# Nanobody substitutions against a ketosteroid isomerase-like protein

A phenylalanine on the N-terminal helix marks this site on the ketosteroid isomerase-like protein from Dyadobacter. Together with nearby leucines and an alanine, it forms a hydrophobic patch beside a short turn between two strands.

Target sequence: MHLTEQAAQSFAVQWIDAWNRHDLPAIMALYSDNIRFYSPYIIKLGMNDQGVISRKDELEKYFGKALGVYTDLHFELREVLTGADSVILYYKSVSDRMAAEMMELDESGRISLVKAHYHG

Starting nanobody: EVQLVESGGGLVQPGGSLTLSCAASGFTLSEYTTAWYRQAPGKKRELVAGIWATGITFYADSVKGRFTISRDNAKNSVYLQMNSLRAEDTAVYYCAATRGLDGDPDKYQYWGQGTLVTVSS

All complexes described here were modelled, so both the structures and the binding outcomes are predictions rather than measurements. Numbering runs sequentially along each chain and follows no antibody scheme.

In the starting model, the binder's CDR2 laid Trp52 against target Leu3, Ala7, Phe11, Leu105 and Gly109. Binder Ala53 and Thr54 met the turn around target Ser108, while binder Ile56, Thr57 and Phe58 ran along the helix. From CDR3, Leu101 joined the hydrophobic patch, and Asp102 and Gly103 hydrogen-bonded to the backbone of target His2.

Each design made one substitution in the reference, meaning the best design up to that point, and was ranked against it.

## The hydrophobic patch and the flank of CDR2

L101T in CDR3 made the modelled interaction weaker. The leucine had rested against target Met1, Leu3, Leu105 and Gly109, and with threonine the binder could not be placed reliably. A shorter, more polar side chain probably covered this largely nonpolar surface less well.

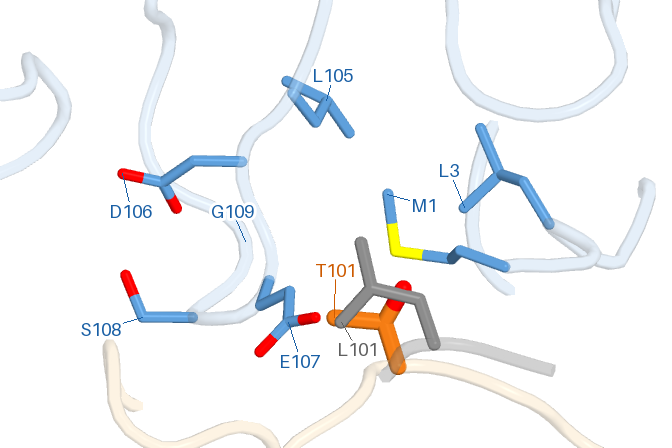
L101T near target Met1, Leu3, Leu105 and Gly109, with the old side chain in gray, the new one in orange and target residues in blue. Dashes in these pictures mark polar contacts in a single prediction; the discussion ignores those that don't recur across predictions.

Y59T in CDR2 was predicted to be neutral. Tyrosine and threonine alike only grazed target Gln6, so there was little direct contact to lose. The starting design remained the reference.

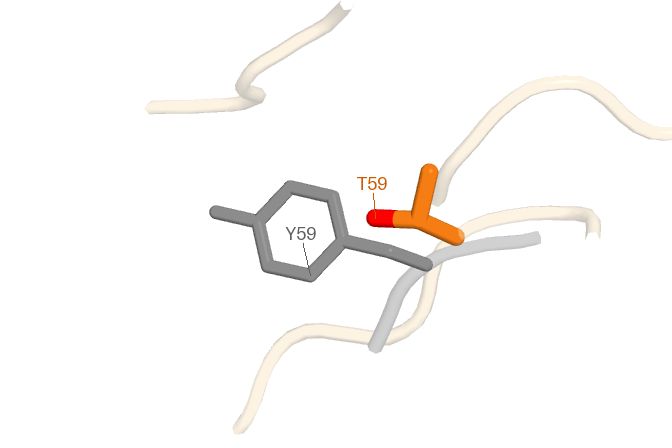
Y59T, with no target residue near enough to be drawn.

With I56S, computed binding went down sharply. Binder Ile56 had leaned on target Phe11, and the serine variant gave no dependable complex. A small hydroxyl side chain was presumably a poor replacement for a branched hydrocarbon against an aromatic ring.

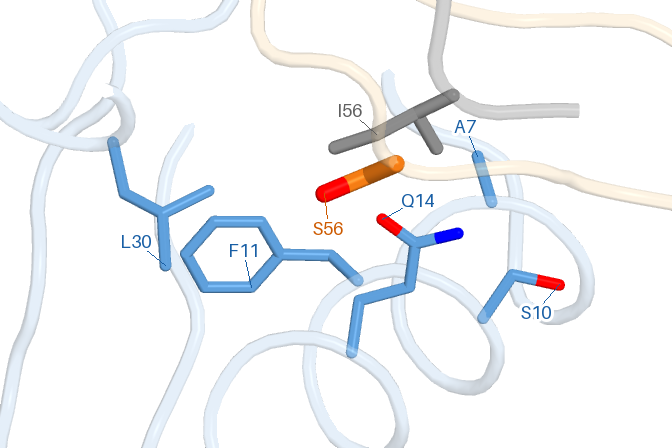
I56S beside target Ser10, Phe11, Gln14 and Leu30.

Y59L gave a better predicted binder and became the reference. Leucine, like tyrosine, only brushed target Gln6, and elsewhere binder Ala53 lost its contact with target Ser108. These contacts did not explain the gain, or why leucine helped where threonine had not.

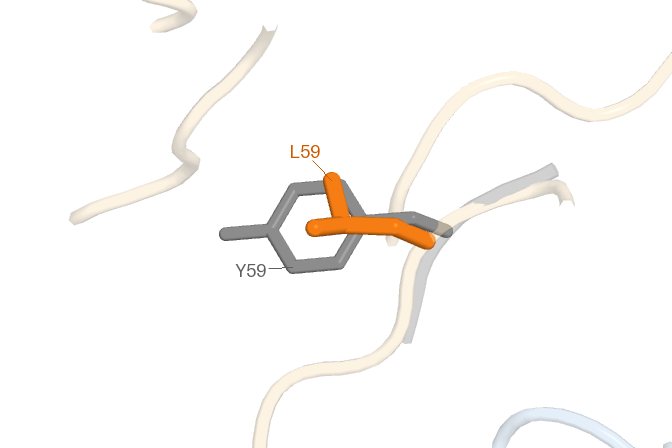
Y59L, with no target residue within drawing range.

## CDR3 and the target's N-terminal stretch

G100F was predicted to be strongly deleterious. Binder Gly100 had made only glancing contact with target Glu107, and the phenylalanine variant had no trustworthy placement. The ring may have lacked room, or CDR3 may have needed glycine's backbone freedom to position the neighbouring Leu101.

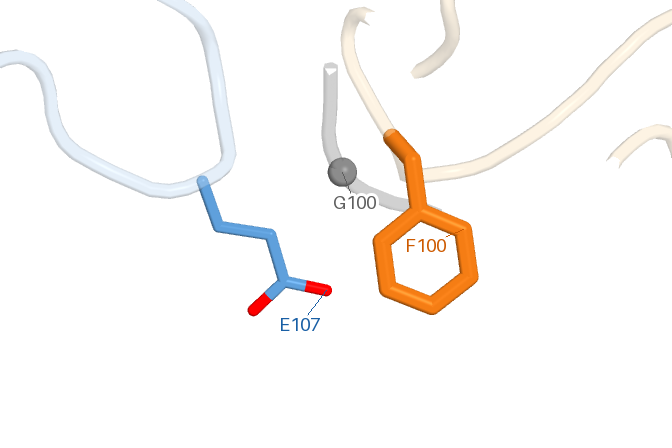
G100F next to target Glu107.

D104F lowered computed binding. The aspartate in CDR3 had no persistent contact with the target, whereas the phenylalanine settled against target His2. That added contact did not account for the decline, though a hydrophobic ring in place of a charge may have carried a cost within the loop.

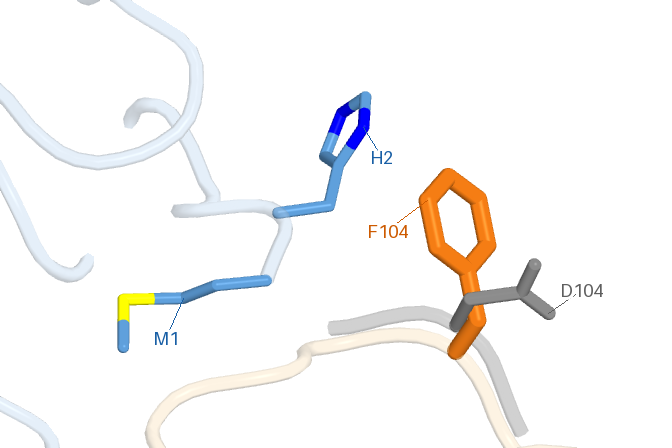
D104F near target Met1 and His2.

F58Y strengthened the modelled interaction, making F58Y/Y59L the reference. Tyrosine kept the ring's packing against target Gln6 and Ala7 on the helix. Elsewhere in CDR2, Ala53 regained its contact with target Ser108, and binder Thr54 formed a main-chain hydrogen bond with the same serine. The added hydroxyl had no evident partner, so the benefit may have come from a better seating of the whole loop.

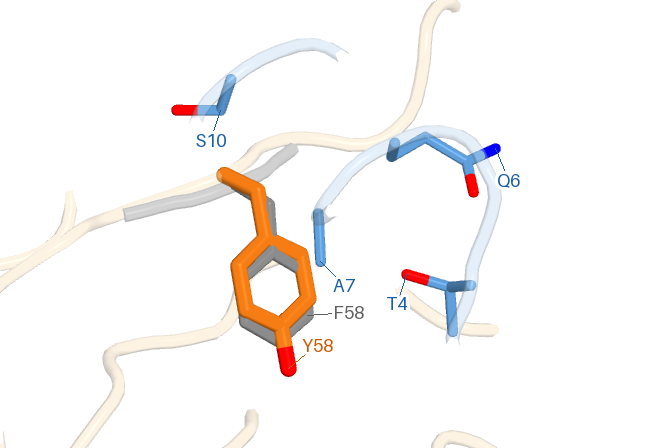
F58Y alongside target Thr4, Gln6, Ala7 and Ser10.

L101F produced a much poorer predicted binder. In this reference, the leucine sat against target Leu3, Leu105, Glu107 and Gly109, and with phenylalanine no convincing binding mode emerged. Since both a smaller polar residue and a larger hydrophobic one had fared worse, the position seemed to depend on leucine's shape as well as its nonpolar character.

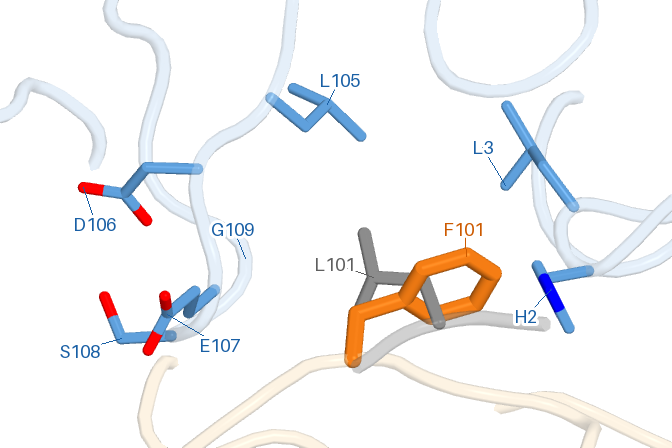
L101F among target Leu3, Leu105, Glu107 and Gly109.

## The target's turn and its surroundings

T54N was predicted to be beneficial, and the reference became T54N/F58Y/Y59L. Both residues lay against target Ser108, Gly109 and Arg110 and made the main-chain hydrogen bond with Ser108. The difference was in the side chain: threonine bonded to the backbone of target Ser108, and asparagine to that of Gly109. The longer reach of the amide plausibly suited the exposed backbone of this turn better.

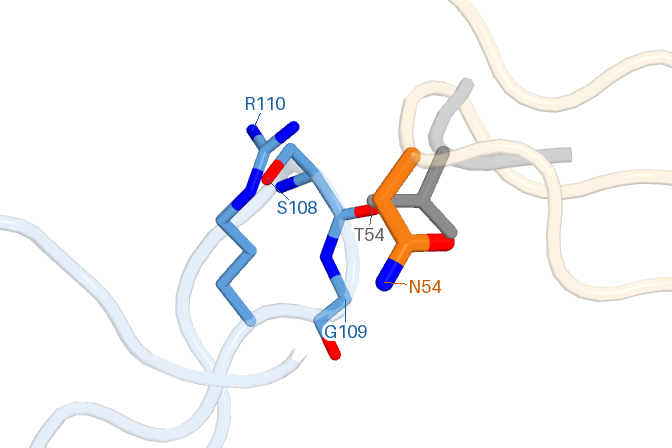
T54N at target Ser108, Gly109 and Arg110.

G100R made the modelled interaction far weaker. Glycine had just skimmed target Glu107, and although arginine could in principle pair with that acid, the variant yielded no reliable complex. Together with G100F, this suggested that space or backbone geometry mattered more here than charge.

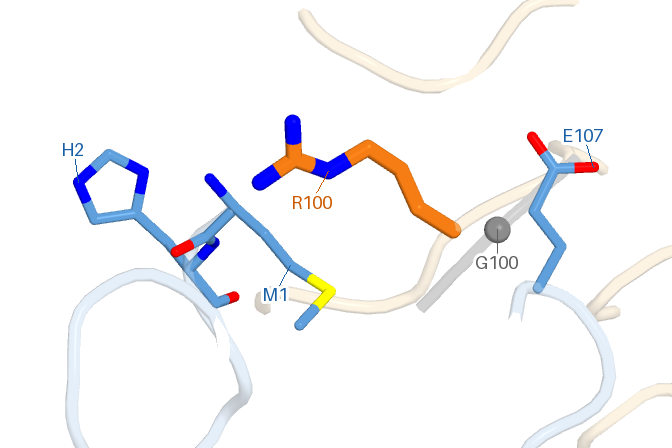
G100R laid onto the earlier design's pose, near target Met1, His2 and Glu107.

Computed binding fell steeply with W52F. The binder's tryptophan had stretched from target Leu3, Ala7 and Phe11 across to Leu105 and Gly109, while the phenylalanine variant could not be positioned with confidence. A single ring was probably too small to bridge the helix and the strands as the indole had.

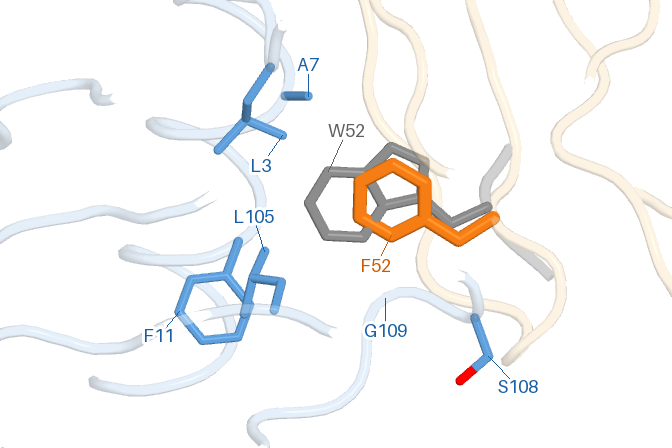
W52F among target Leu3, Ala7, Phe11, Leu105 and Gly109.

D102N left computed binding about level and was not carried forward. The aspartate had rested on target Met1, whereas asparagine contacted target His2 and hydrogen-bonded to it. Binder Ile56 also traded a contact with target Gln14 for one with Ser10. These exchanges apparently balanced out.

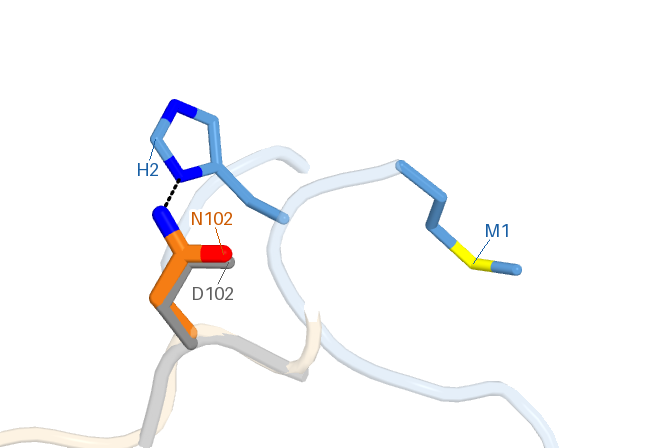
D102N beside target Met1 and His2.

N54R was a far poorer predicted binder than the reference. Asparagine had fitted against target Ser108, Gly109 and Arg110, bonding to the turn's backbone, and arginine left the binding mode uncertain. It was probably too long to bond as threonine or asparagine had, and its positive charge may have been unwelcome beside target Arg110.

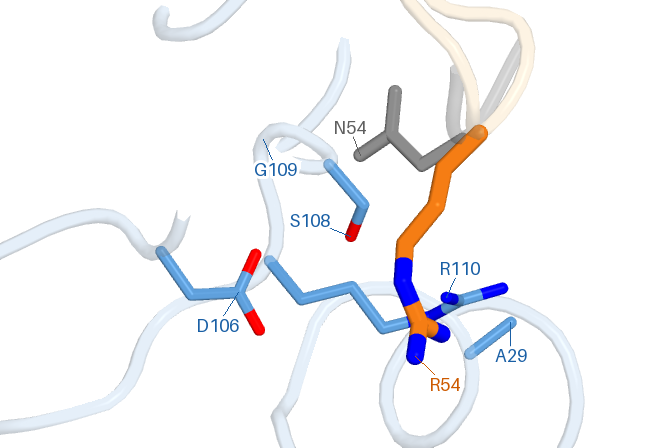
N54R laid onto the earlier design's pose, near target Asp106, Ser108, Gly109 and Arg110.

## Where CDR3 and CDR2 meet the N-terminus and helix

D102G was neutral in the prediction, so the reference stood. The aspartate's packing against target Met1 gave way to faint contacts with His2 and Thr4, and binder Leu101 lost touch with target Gly109. With asparagine and glycine both tolerated, the side chain at binder position 102 appeared to contribute little.

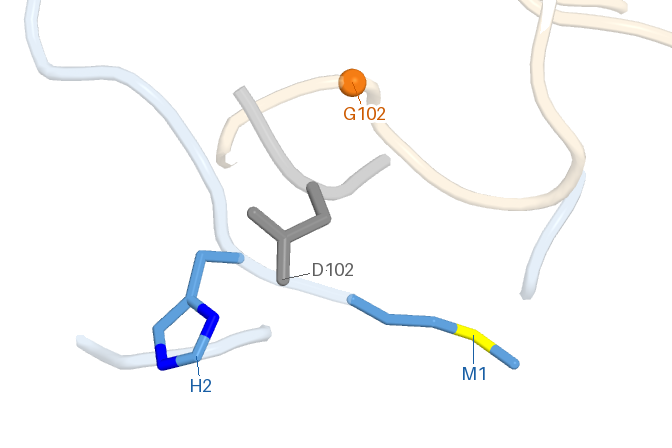
D102G near target Met1 and His2.

L101F, this time made in the reference carrying Asn54, sent computed binding down sharply. Leucine had again been lodged against target Leu3, Leu105, Glu107 and Gly109, and phenylalanine again gave no credible complex. The change in CDR2 had evidently not made a ring acceptable here.

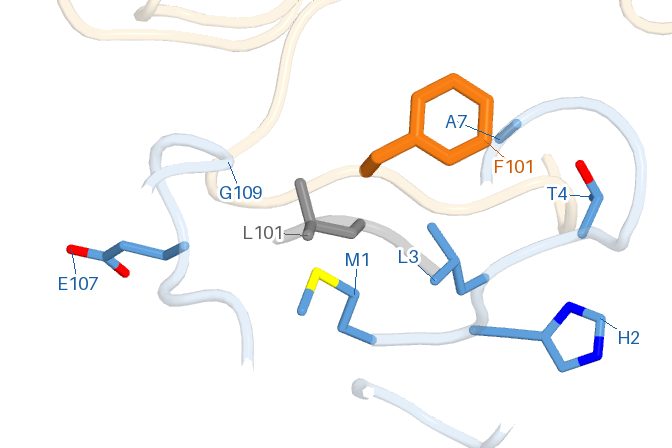
L101F with target Met1, His2, Leu3, Glu107 and Gly109.

The modelled interaction became much weaker with Y58N. Tyrosine had covered target Gln6 and Ala7, and the asparagine variant had no well-defined placement. A small amide likely could not supply the broad, flat surface that either aromatic residue had offered the helix.

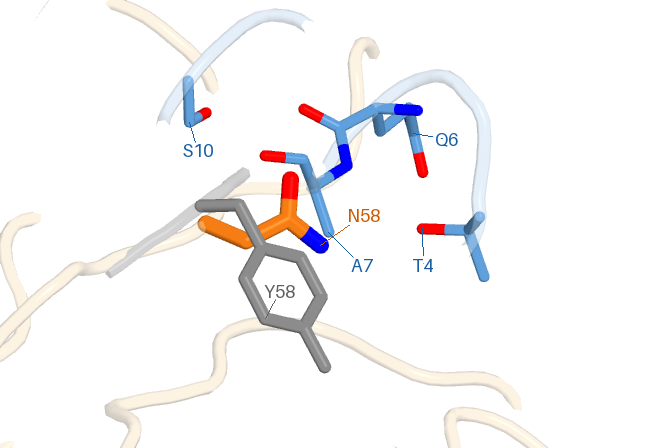
Y58N facing target Thr4, Gln6, Ala7 and Ser10.

A53S left the modelled interaction essentially unchanged and was not kept. Serine sat against target Ser108 just as alanine had, although binder Asp102 lost its contact with target Met1. There seemed to be room for a hydroxyl but no reward for it.

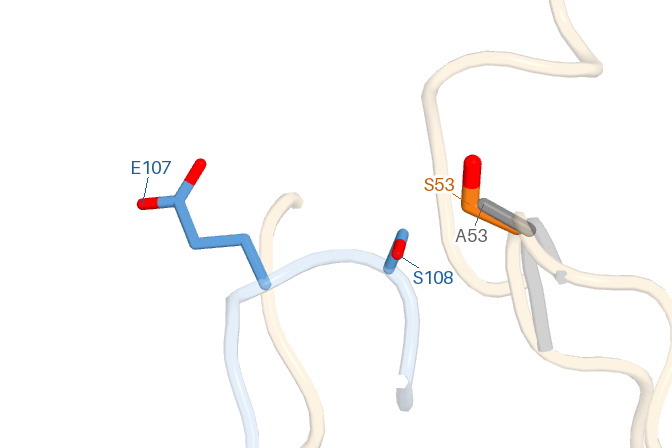
A53S next to target Glu107 and Ser108.

Y58T was predicted to be highly deleterious. Without the ring that had lain on target Gln6 and Ala7, the model again found no dependable arrangement. Threonine retained a hydroxyl, which suggested that tyrosine's advantage depended on having the aromatic ring as well.

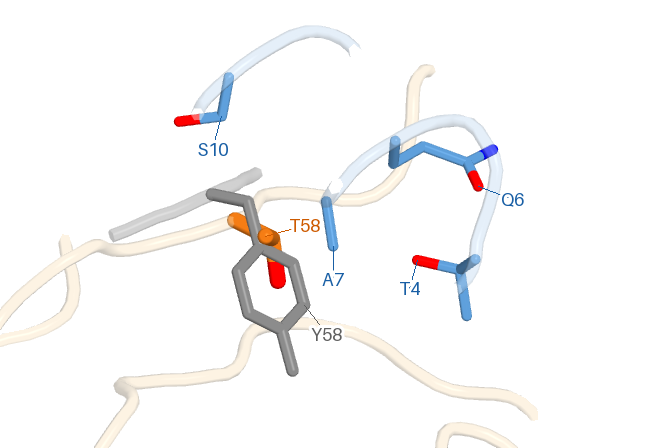
Y58T beside target Thr4, Gln6, Ala7 and Ser10.

## The interface as a whole

The best design of the series was T54N/F58Y/Y59L, with all its substitutions in CDR2. It was a far better predicted binder than the start, although its interface was modelled with only moderate confidence.

Final nanobody: EVQLVESGGGLVQPGGSLTLSCAASGFTLSEYTTAWYRQAPGKKRELVAGIWANGITYLADSVKGRFTISRDNAKNSVYLQMNSLRAEDTAVYYCAATRGLDGDPDKYQYWGQGTLVTVSS

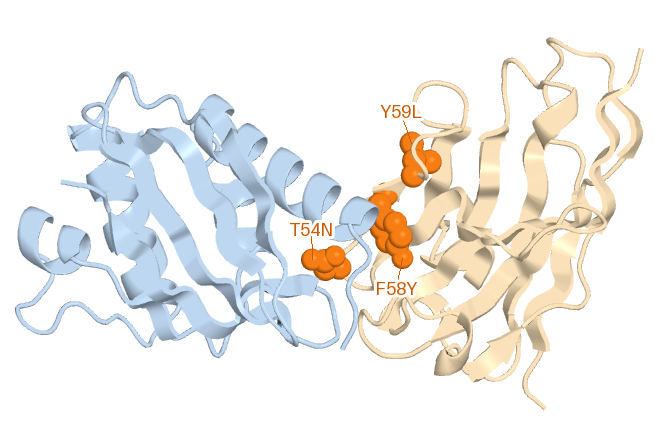
The whole final complex, with the target in pale blue, the binder in pale orange and the T54N/F58Y/Y59L side chains as orange spheres.

The predictions favored a binder with a closely fitted hydrophobic centre: Trp52 spanning the patch, Ile56 against target Phe11, and Leu101 against target Leu3 and Leu105. They also favored an aromatic ring at binder position 58, preferably tyrosine, over target Gln6 and Ala7, and asparagine at position 54 to bond with the backbone of the target's turn. Backbone hydrogen bonds from binder Thr57 to target Ser10 and from binder Gly103 to target His2 completed the interface. Leucine was preferred at binder position 59 for no visible reason, while position 53 accepted serine and position 102 accepted asparagine or glycine.

The changes to avoid in the binder, by these predictions, were smaller side chains at 52, 56 or 58, threonine or phenylalanine at 101, bulky replacements for Gly100, arginine at 54 and phenylalanine at 104.